# Side-chain swaps in a minibinder against a Shewanella DUF2057 protein

The target was a DUF2057 domain-containing protein from Shewanella.

Target sequence: MKTFIKSFVITAGLLLSSLASAATINLPEQLGLQAVNGERDITKPLMLPKGDHLLELRFAEMYASNADDSGQWLRSGPLYLPLSVGDEQLLTLTLPKLYSYDEARRFLKAPKATLSRDGKSDGQVILLDHAAMMAKMAAAH

Starting binder sequence: SYEAQDREDREMALIYGAEIRSLERQIEAAGGNDAALKAQLRALQEMFRRFQARVRERLRRRAQ

This is the structural model for those sequences.
């Protein structure tokens, strides 16, 4: 009755293949990996086979605010990234430079990262917060 | 395009799966005694089943 096996069968019917290459996924230090495809048992370094994946991430960074304060942590809730892996060996996710608490807070209202594939930019990707996830499900219903 | 729609369908399937897994964990943490969470899980599973049916029908029509 464990949910991992049953849930994987329900979801994974579209994802499994018999032979797959795998790519290394490099995440910036500010983005902590929490789950892949809903599974929290993650092996590092993160390697994902060819196919479609959903990463659950959380932003965390410390920002100094003034001379009397050692700094403030800014942490996000869950951020979700749909990620397609093709024949690449390396995917790298990069955040813009965020120099202050307020700048980072504004970034988190609509977070976007740059994705590169084997060193070539593939443009920007949107990190979905939980509200955006719910909105997508409601629109699809 | 067909390629964009197929990508969106695969992304949505992953989103449904992640939310279903999240509800299952919350029910387990509540000791299996939360009727409201169980109802939410059943509703979400029904939504996913209907989504999968729509995807299958779309693909069937594409093949005609």
């Amino acid at each position: 009755m464990k949910t991992f096996i049953k849930s994987f069968v329900i979801t994974a019917g579209l994802l499994l293949s018999s032979l797959a290459s795998a790519a290394t996924i490099n995440l910036p230090e500010q983005l902590g990996l929490q789950a892949v495809n809903g599974e929290r048992d993650i092996t590092k370094p993160l390697m994902l086979p060819k196919g479609d994946h959903l990463l659950e991430l959380r932003f965390a960074e410390m920002y100094a605010s003034n001379a009397d304060d050692s700094g403030q942590w800014l942490r996000s809730g869950p951020l979700y990234l749909p990620l397609s892996v093709g024949d690449e060996q390396l995917l790298t996710l990069t955040l813009p430079k965020l120099y202050s608490y307020d700048e980072a807070r504004r970034f988190l209202k609509a977070p976007k990262a740059t994705l590169s594939r084997d060193g070539k930019s593939d443009g920007q990707v949107i990190l979905l917060d939980h509200a955006a996830m719910m909105a997508k499900m409601a629109a699809a219903h | 395009s067909y390629e964009a729609q197929d990508r969106e369908d695969r992304e949505m399937a992953l989103i449904y799966g992640a939310e279903i897994r999240s509800l299952e964990r919350q029910i387990e943490a509540a000791g299996g005694n939360d009727a409201a969470l169980k109802a939410q899980l059943r509703a979400l599973q029904e939504m996913f089943r209907r989504f999968q049916a729509r995807v299958r029908e779309r693909l069937r029509r594409r093949a005609q």

All structures and effects described here were computed, and none was measured experimentally.

Round 1. Arg21Val, in the binder's first helix, left predicted affinity about the same. Valine still lay against target Gly38 and Glu39 but gave up arginine's salt bridge to Glu39 and hydrogen bond to the Asn37 backbone. Binder Glu19 and Arg25 also lost hydrogen bonds, while Arg25 took over the salt bridge, which may have compensated. Arg21 stayed.

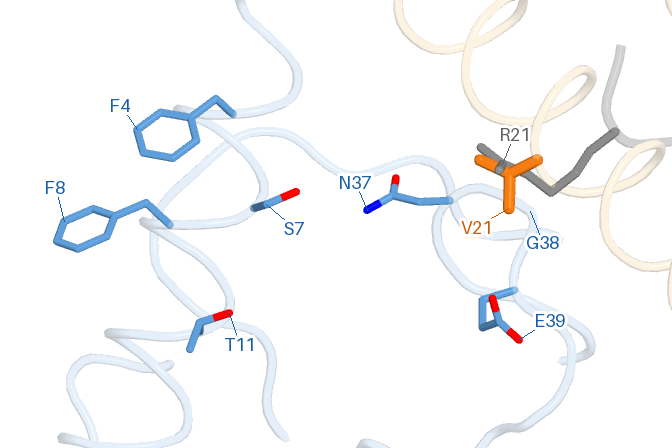
Arg21Val near target Asn37, Gly38 and Glu39, with the old side chain gray, the new one orange and target residues blue. Only one of the repeated predictions is pictured each time, with dashes for its possible hydrogen bonds; the description keeps to bonds found in a majority of the models.

Round 2. Leu14Ile, also in the first helix, was predicted to bind worse and was dropped. Leucine had rested against target Asp52, His53 and Leu54, whereas the variant could not be placed reliably. As the two side chains are equal in size, shape probably mattered.

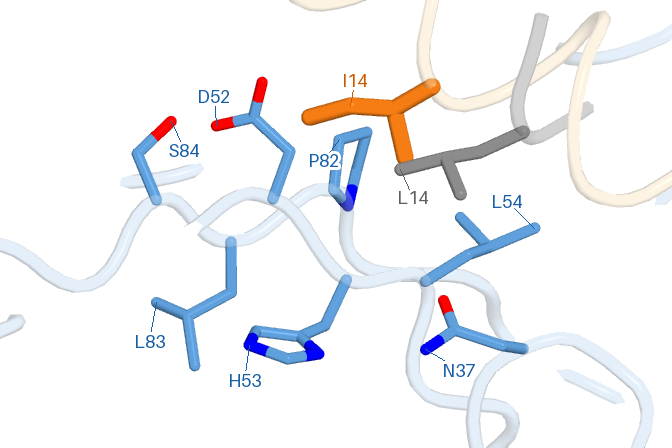
Leu14Ile beside target Asp52, His53 and Leu54.

Round 3. Ala4Ser, near the binder's N-terminus, made no appreciable difference to predicted affinity. Neither residue touched the target consistently, although the binder shifted and its Arg50 gained a hydrogen bond to target His141. The swap was not kept.

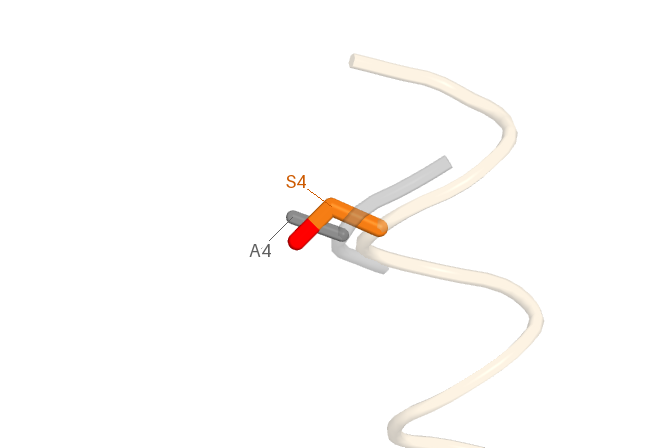
Ala4Ser, with no target residue close enough to be drawn.

Round 4. Arg21Lys increased predicted affinity and entered the working design. Lysine preserved the positive charge and arginine's contacts with target Asn37, Gly38 and Glu39. Elsewhere, binder Arg50 and Arg54 gained hydrogen bonds to target His141, which may have contributed; the local contacts did not explain the gain.

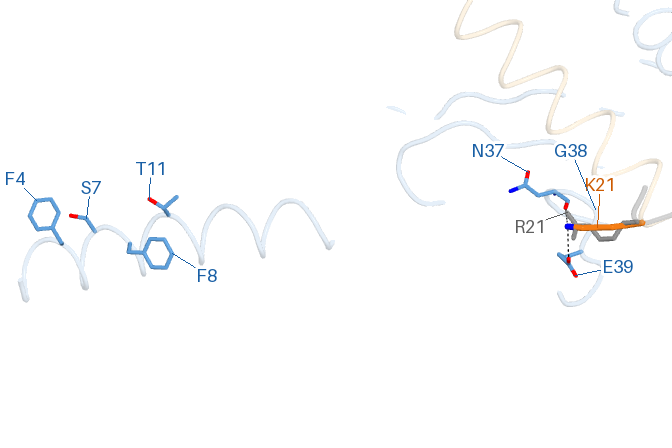
Arg21Lys near target Asn37, Gly38 and Glu39.

Round 5. With Tyr16Phe in the first helix, the design was predicted to bind better, and the swap was kept. The ring stayed against target Met137, but removing the hydroxyl ended a hydrogen bond to that residue's backbone. Binder Arg50 also lost its bond to target His141. These losses offered no clear reason for the improvement.

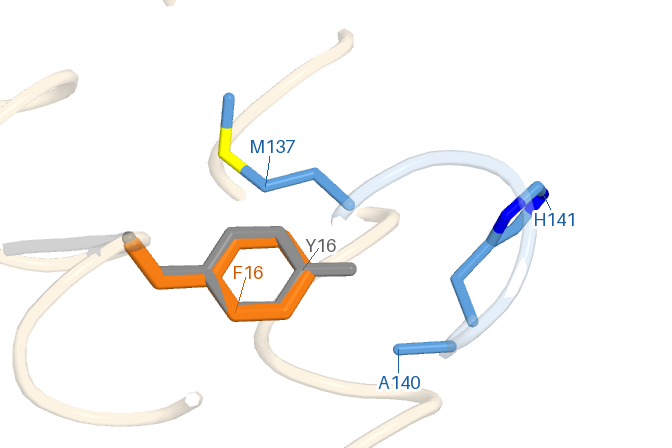
Tyr16Phe with target Met137, Ala140 and His141.

Round 6. Arg25Asn sharply decreased predicted affinity and was rejected. Despite the like charge, arginine had lain against target Arg40 while hydrogen-bonding to the Gly38 backbone. Asparagine only grazed Gly38, and binder Lys21 lost its bond to target Asn37. The shorter side chain apparently lacked the reach to hold this loop.

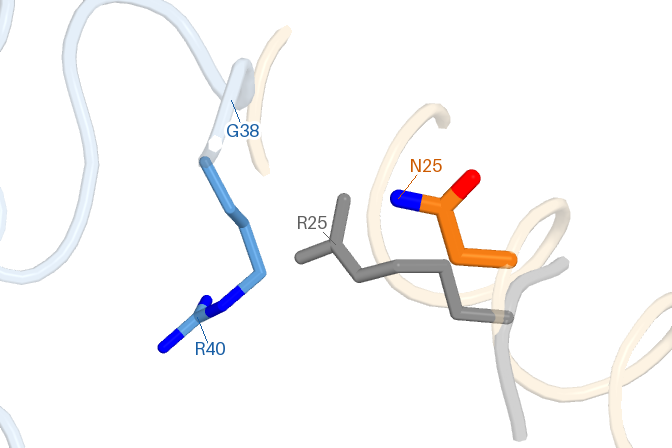
Arg25Asn beside target Gly38 and Arg40.

Round 7. Glu19Ala was predicted to bind worse, so glutamate remained. It had extended from the first helix to hydrogen-bond with target His130 and contact His130, Met134 and Met137. Alanine reached only Met137, and binder Lys21 lost its packing against target Glu39. Both lost polar contact and reduced packing could have contributed.

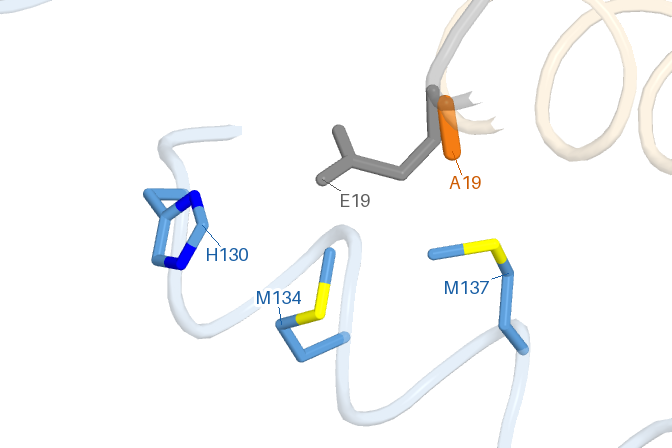
Glu19Ala with target His130, Met134 and Met137.

Round 8. Predicted affinity was essentially unchanged by Glu11Leu, which was not adopted. Both side chains met target Pro82 from the first helix, suggesting that this contact did not require a charge. A new salt bridge between binder Glu8 and target Lys136 brought no net benefit.

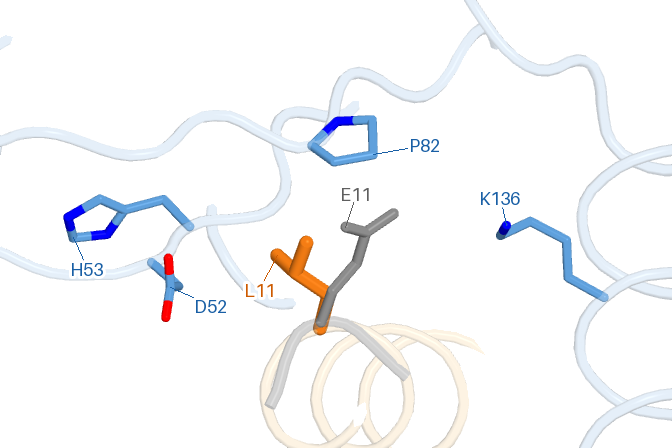
Glu11Leu near target Asp52, His53, Pro82 and Lys136.

Round 9. The Leu14Tyr variant was predicted to bind far worse and was discarded. Leucine had sat against target Asp52 and His53, but no dependable arrangement of the complex emerged with tyrosine. The ring may have been too bulky for this stretch of strand.

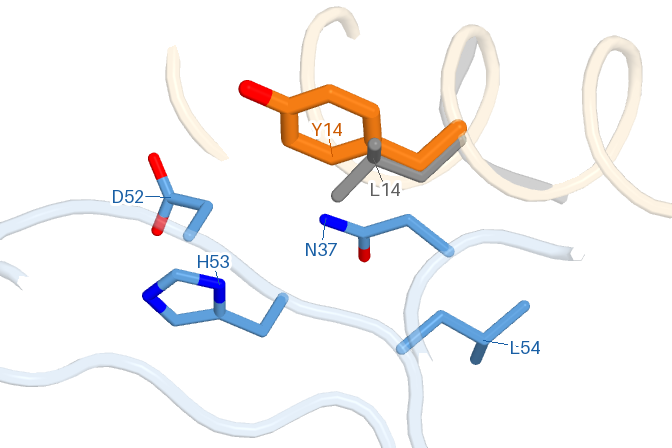
Leu14Tyr laid onto the earlier design's pose, beside target Asn37, Asp52, His53 and Leu54.

Round 10. Ala18Tyr caused a large decrease in predicted affinity and was not kept. Alanine had only brushed target Gly38 and Leu54. Tyrosine contacted target Leu54, Tyr80 and Met133 and hydrogen-bonded to Glu56, but binder Ile15 lost its packing against Leu54, as did binder Lys21 against target Gly38 and Glu39. The ring probably made its contacts by displacing its helical neighbours.

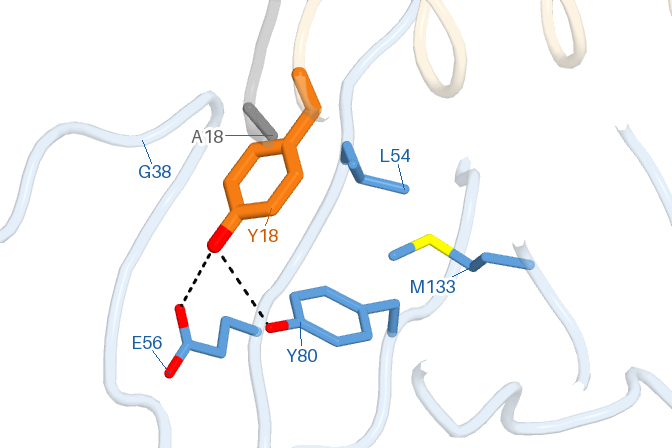
Ala18Tyr among target Gly38, Leu54, Glu56, Tyr80 and Met133.

Round 11. Leu14Lys was predicted to bind much worse, and leucine again stayed. In place of leucine's fit against target Asp52 and His53, there was no reliable binding geometry. A charge complementary to Asp52 seemingly could not replace a well-shaped hydrophobic side chain.

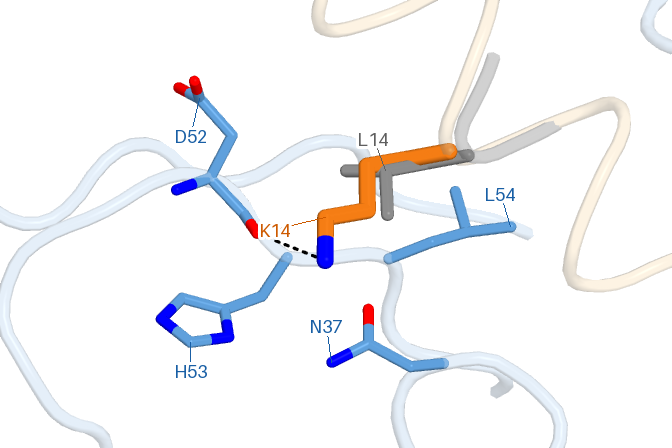
Leu14Lys with target Asn37, Asp52, His53 and Leu54.

Round 12. Predicted affinity increased with Ile15Met, which joined the working design. Both side chains, midway along the first helix, contacted target Leu54, Met133 and Met137, while binder Leu44 lost contact with Met137. The longer, flexible methionine may have fitted this hydrophobic patch more closely.

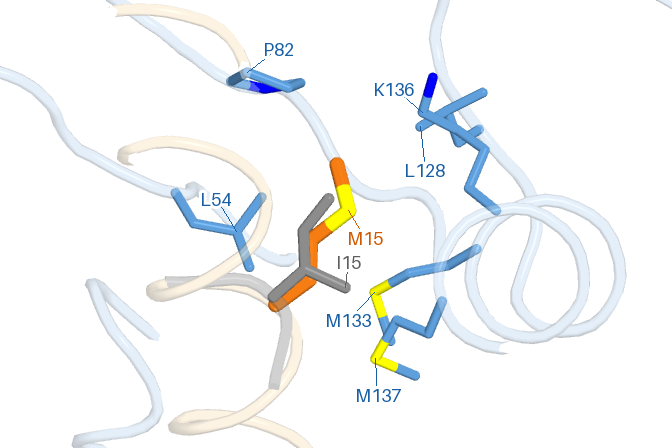
Ile15Met among target Leu54, Pro82, Leu128, Met133, Lys136 and Met137.

Round 13. Glu19Gln decreased predicted affinity and was set aside. The neutral amide hydrogen-bonded to target Tyr80 instead of His130 and traded Met134 for Met133 while keeping Met137. Binder Met15 gained contact with target Lys136. Together with the alanine result, this suggested that glutamate's placement against His130 and Met134 was useful.

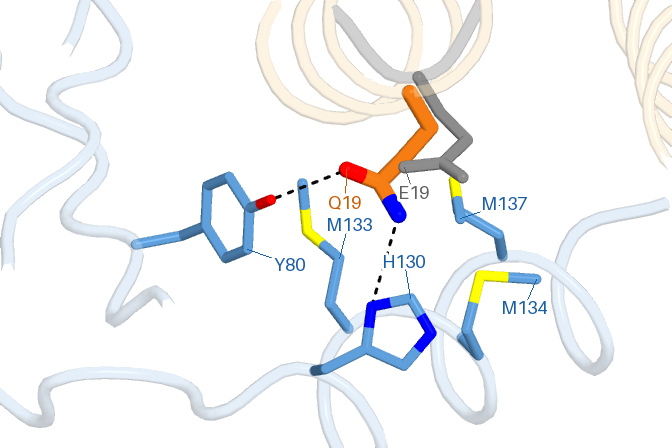
Glu19Gln with target Tyr80, His130, Met133, Met134 and Met137.

Round 14. The reversal Phe16Tyr was predicted to bind about equally well, and Phe16 was retained. The hydrogen bond to the target Met137 backbone returned, binder Met15 reached target Lys136, and binder Phe51 left target Ala140. Phenylalanine's earlier advantage may therefore have depended on its surroundings, which now included Met15.

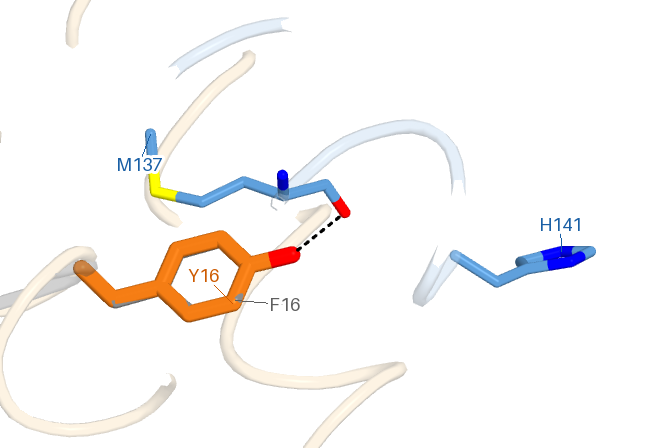
Phe16Tyr beside target Met137 and His141.

Round 15. Arg10His had little effect on predicted affinity and was not carried forward. Arginine's salt bridge from the first helix to target Asp52 gave way to a hydrogen bond and packing with the same residue. Either kind of polar partner appeared adequate.

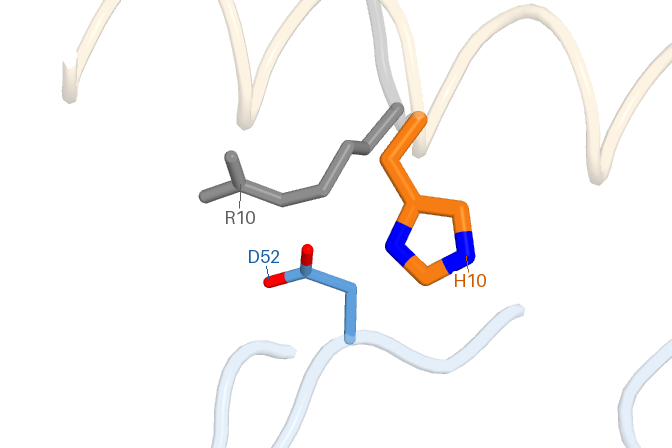
Arg10His beside target Asp52.

Round 16. With Met15Val, predicted affinity decreased steeply, so methionine stayed. Valine touched the same target residues, Leu54, Met133 and Met137, so the partners alone did not explain the loss. A short, beta-branched side chain probably filled the patch less well, consistent with methionine's advantage over isoleucine.

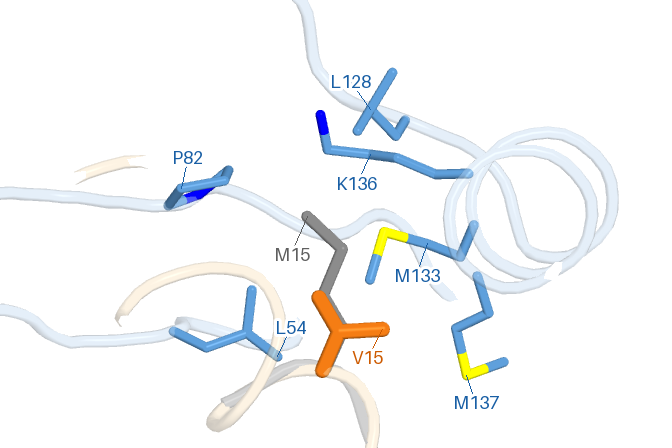
Met15Val among target Leu54, Pro82, Leu128, Met133, Lys136 and Met137.

Round 17. Glu11Ile was predicted to bind better and was kept. Isoleucine maintained the contact with target Pro82, while binder Arg7 gained a salt bridge to target Asp52 and a hydrogen bond to Ser84. Because leucine had been neutral in an earlier working design, isoleucine's shape or the Arg7 contacts were likelier explanations than hydrophobicity alone.

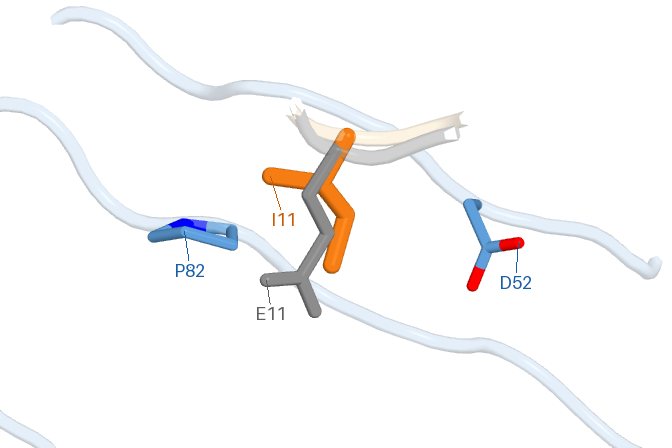
Glu11Ile near target Asp52 and Pro82.

The best design combined Glu11Ile, Ile15Met, Tyr16Phe and Arg21Lys. It was predicted to bind far better than the start, with a confidently modelled interface.

Final binder sequence: SYEAQDREDRIMALMFGAEIKSLERQIEAAGGNDAALKAQLRALQEMFRRFQARVRERLRRRAQ

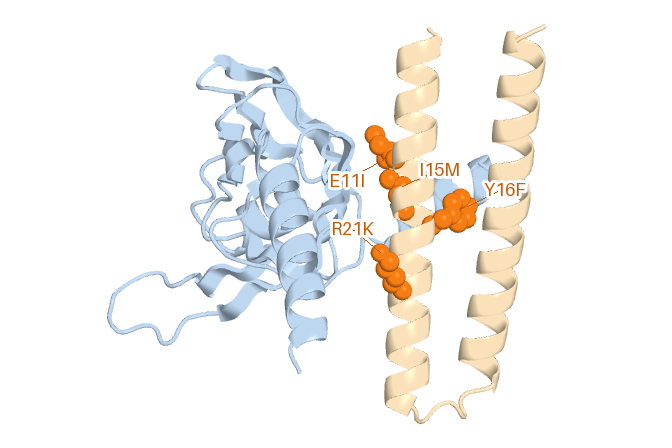
The final complex, with the target pale blue, the binder pale orange and side chains that differ from the start as orange spheres.

Overall, the predictions favored a first helix with a closely fitted hydrophobic centre: leucine at 14 against the target's Asp52–Leu54 strand, methionine at 15 on target Leu54, Met133 and Met137, isoleucine at 11 on target Pro82, and an aromatic ring at 16 on Met137, where phenylalanine matched or exceeded tyrosine. Around it they favored glutamate at 19 facing target His130, lysine at 21 and arginine at 25 along the target's Asn37–Arg40 loop, and arginine or histidine at 10 for Asp52. Binder Arg7, Met12 and the second helix's Met47, Phe51 and Arg54 also made contact but were not varied. The predictions disfavored isoleucine, tyrosine or lysine at 14, shorter side chains at 15 and 25, alanine or glutamine at 19, and a bulky ring in place of alanine at 18.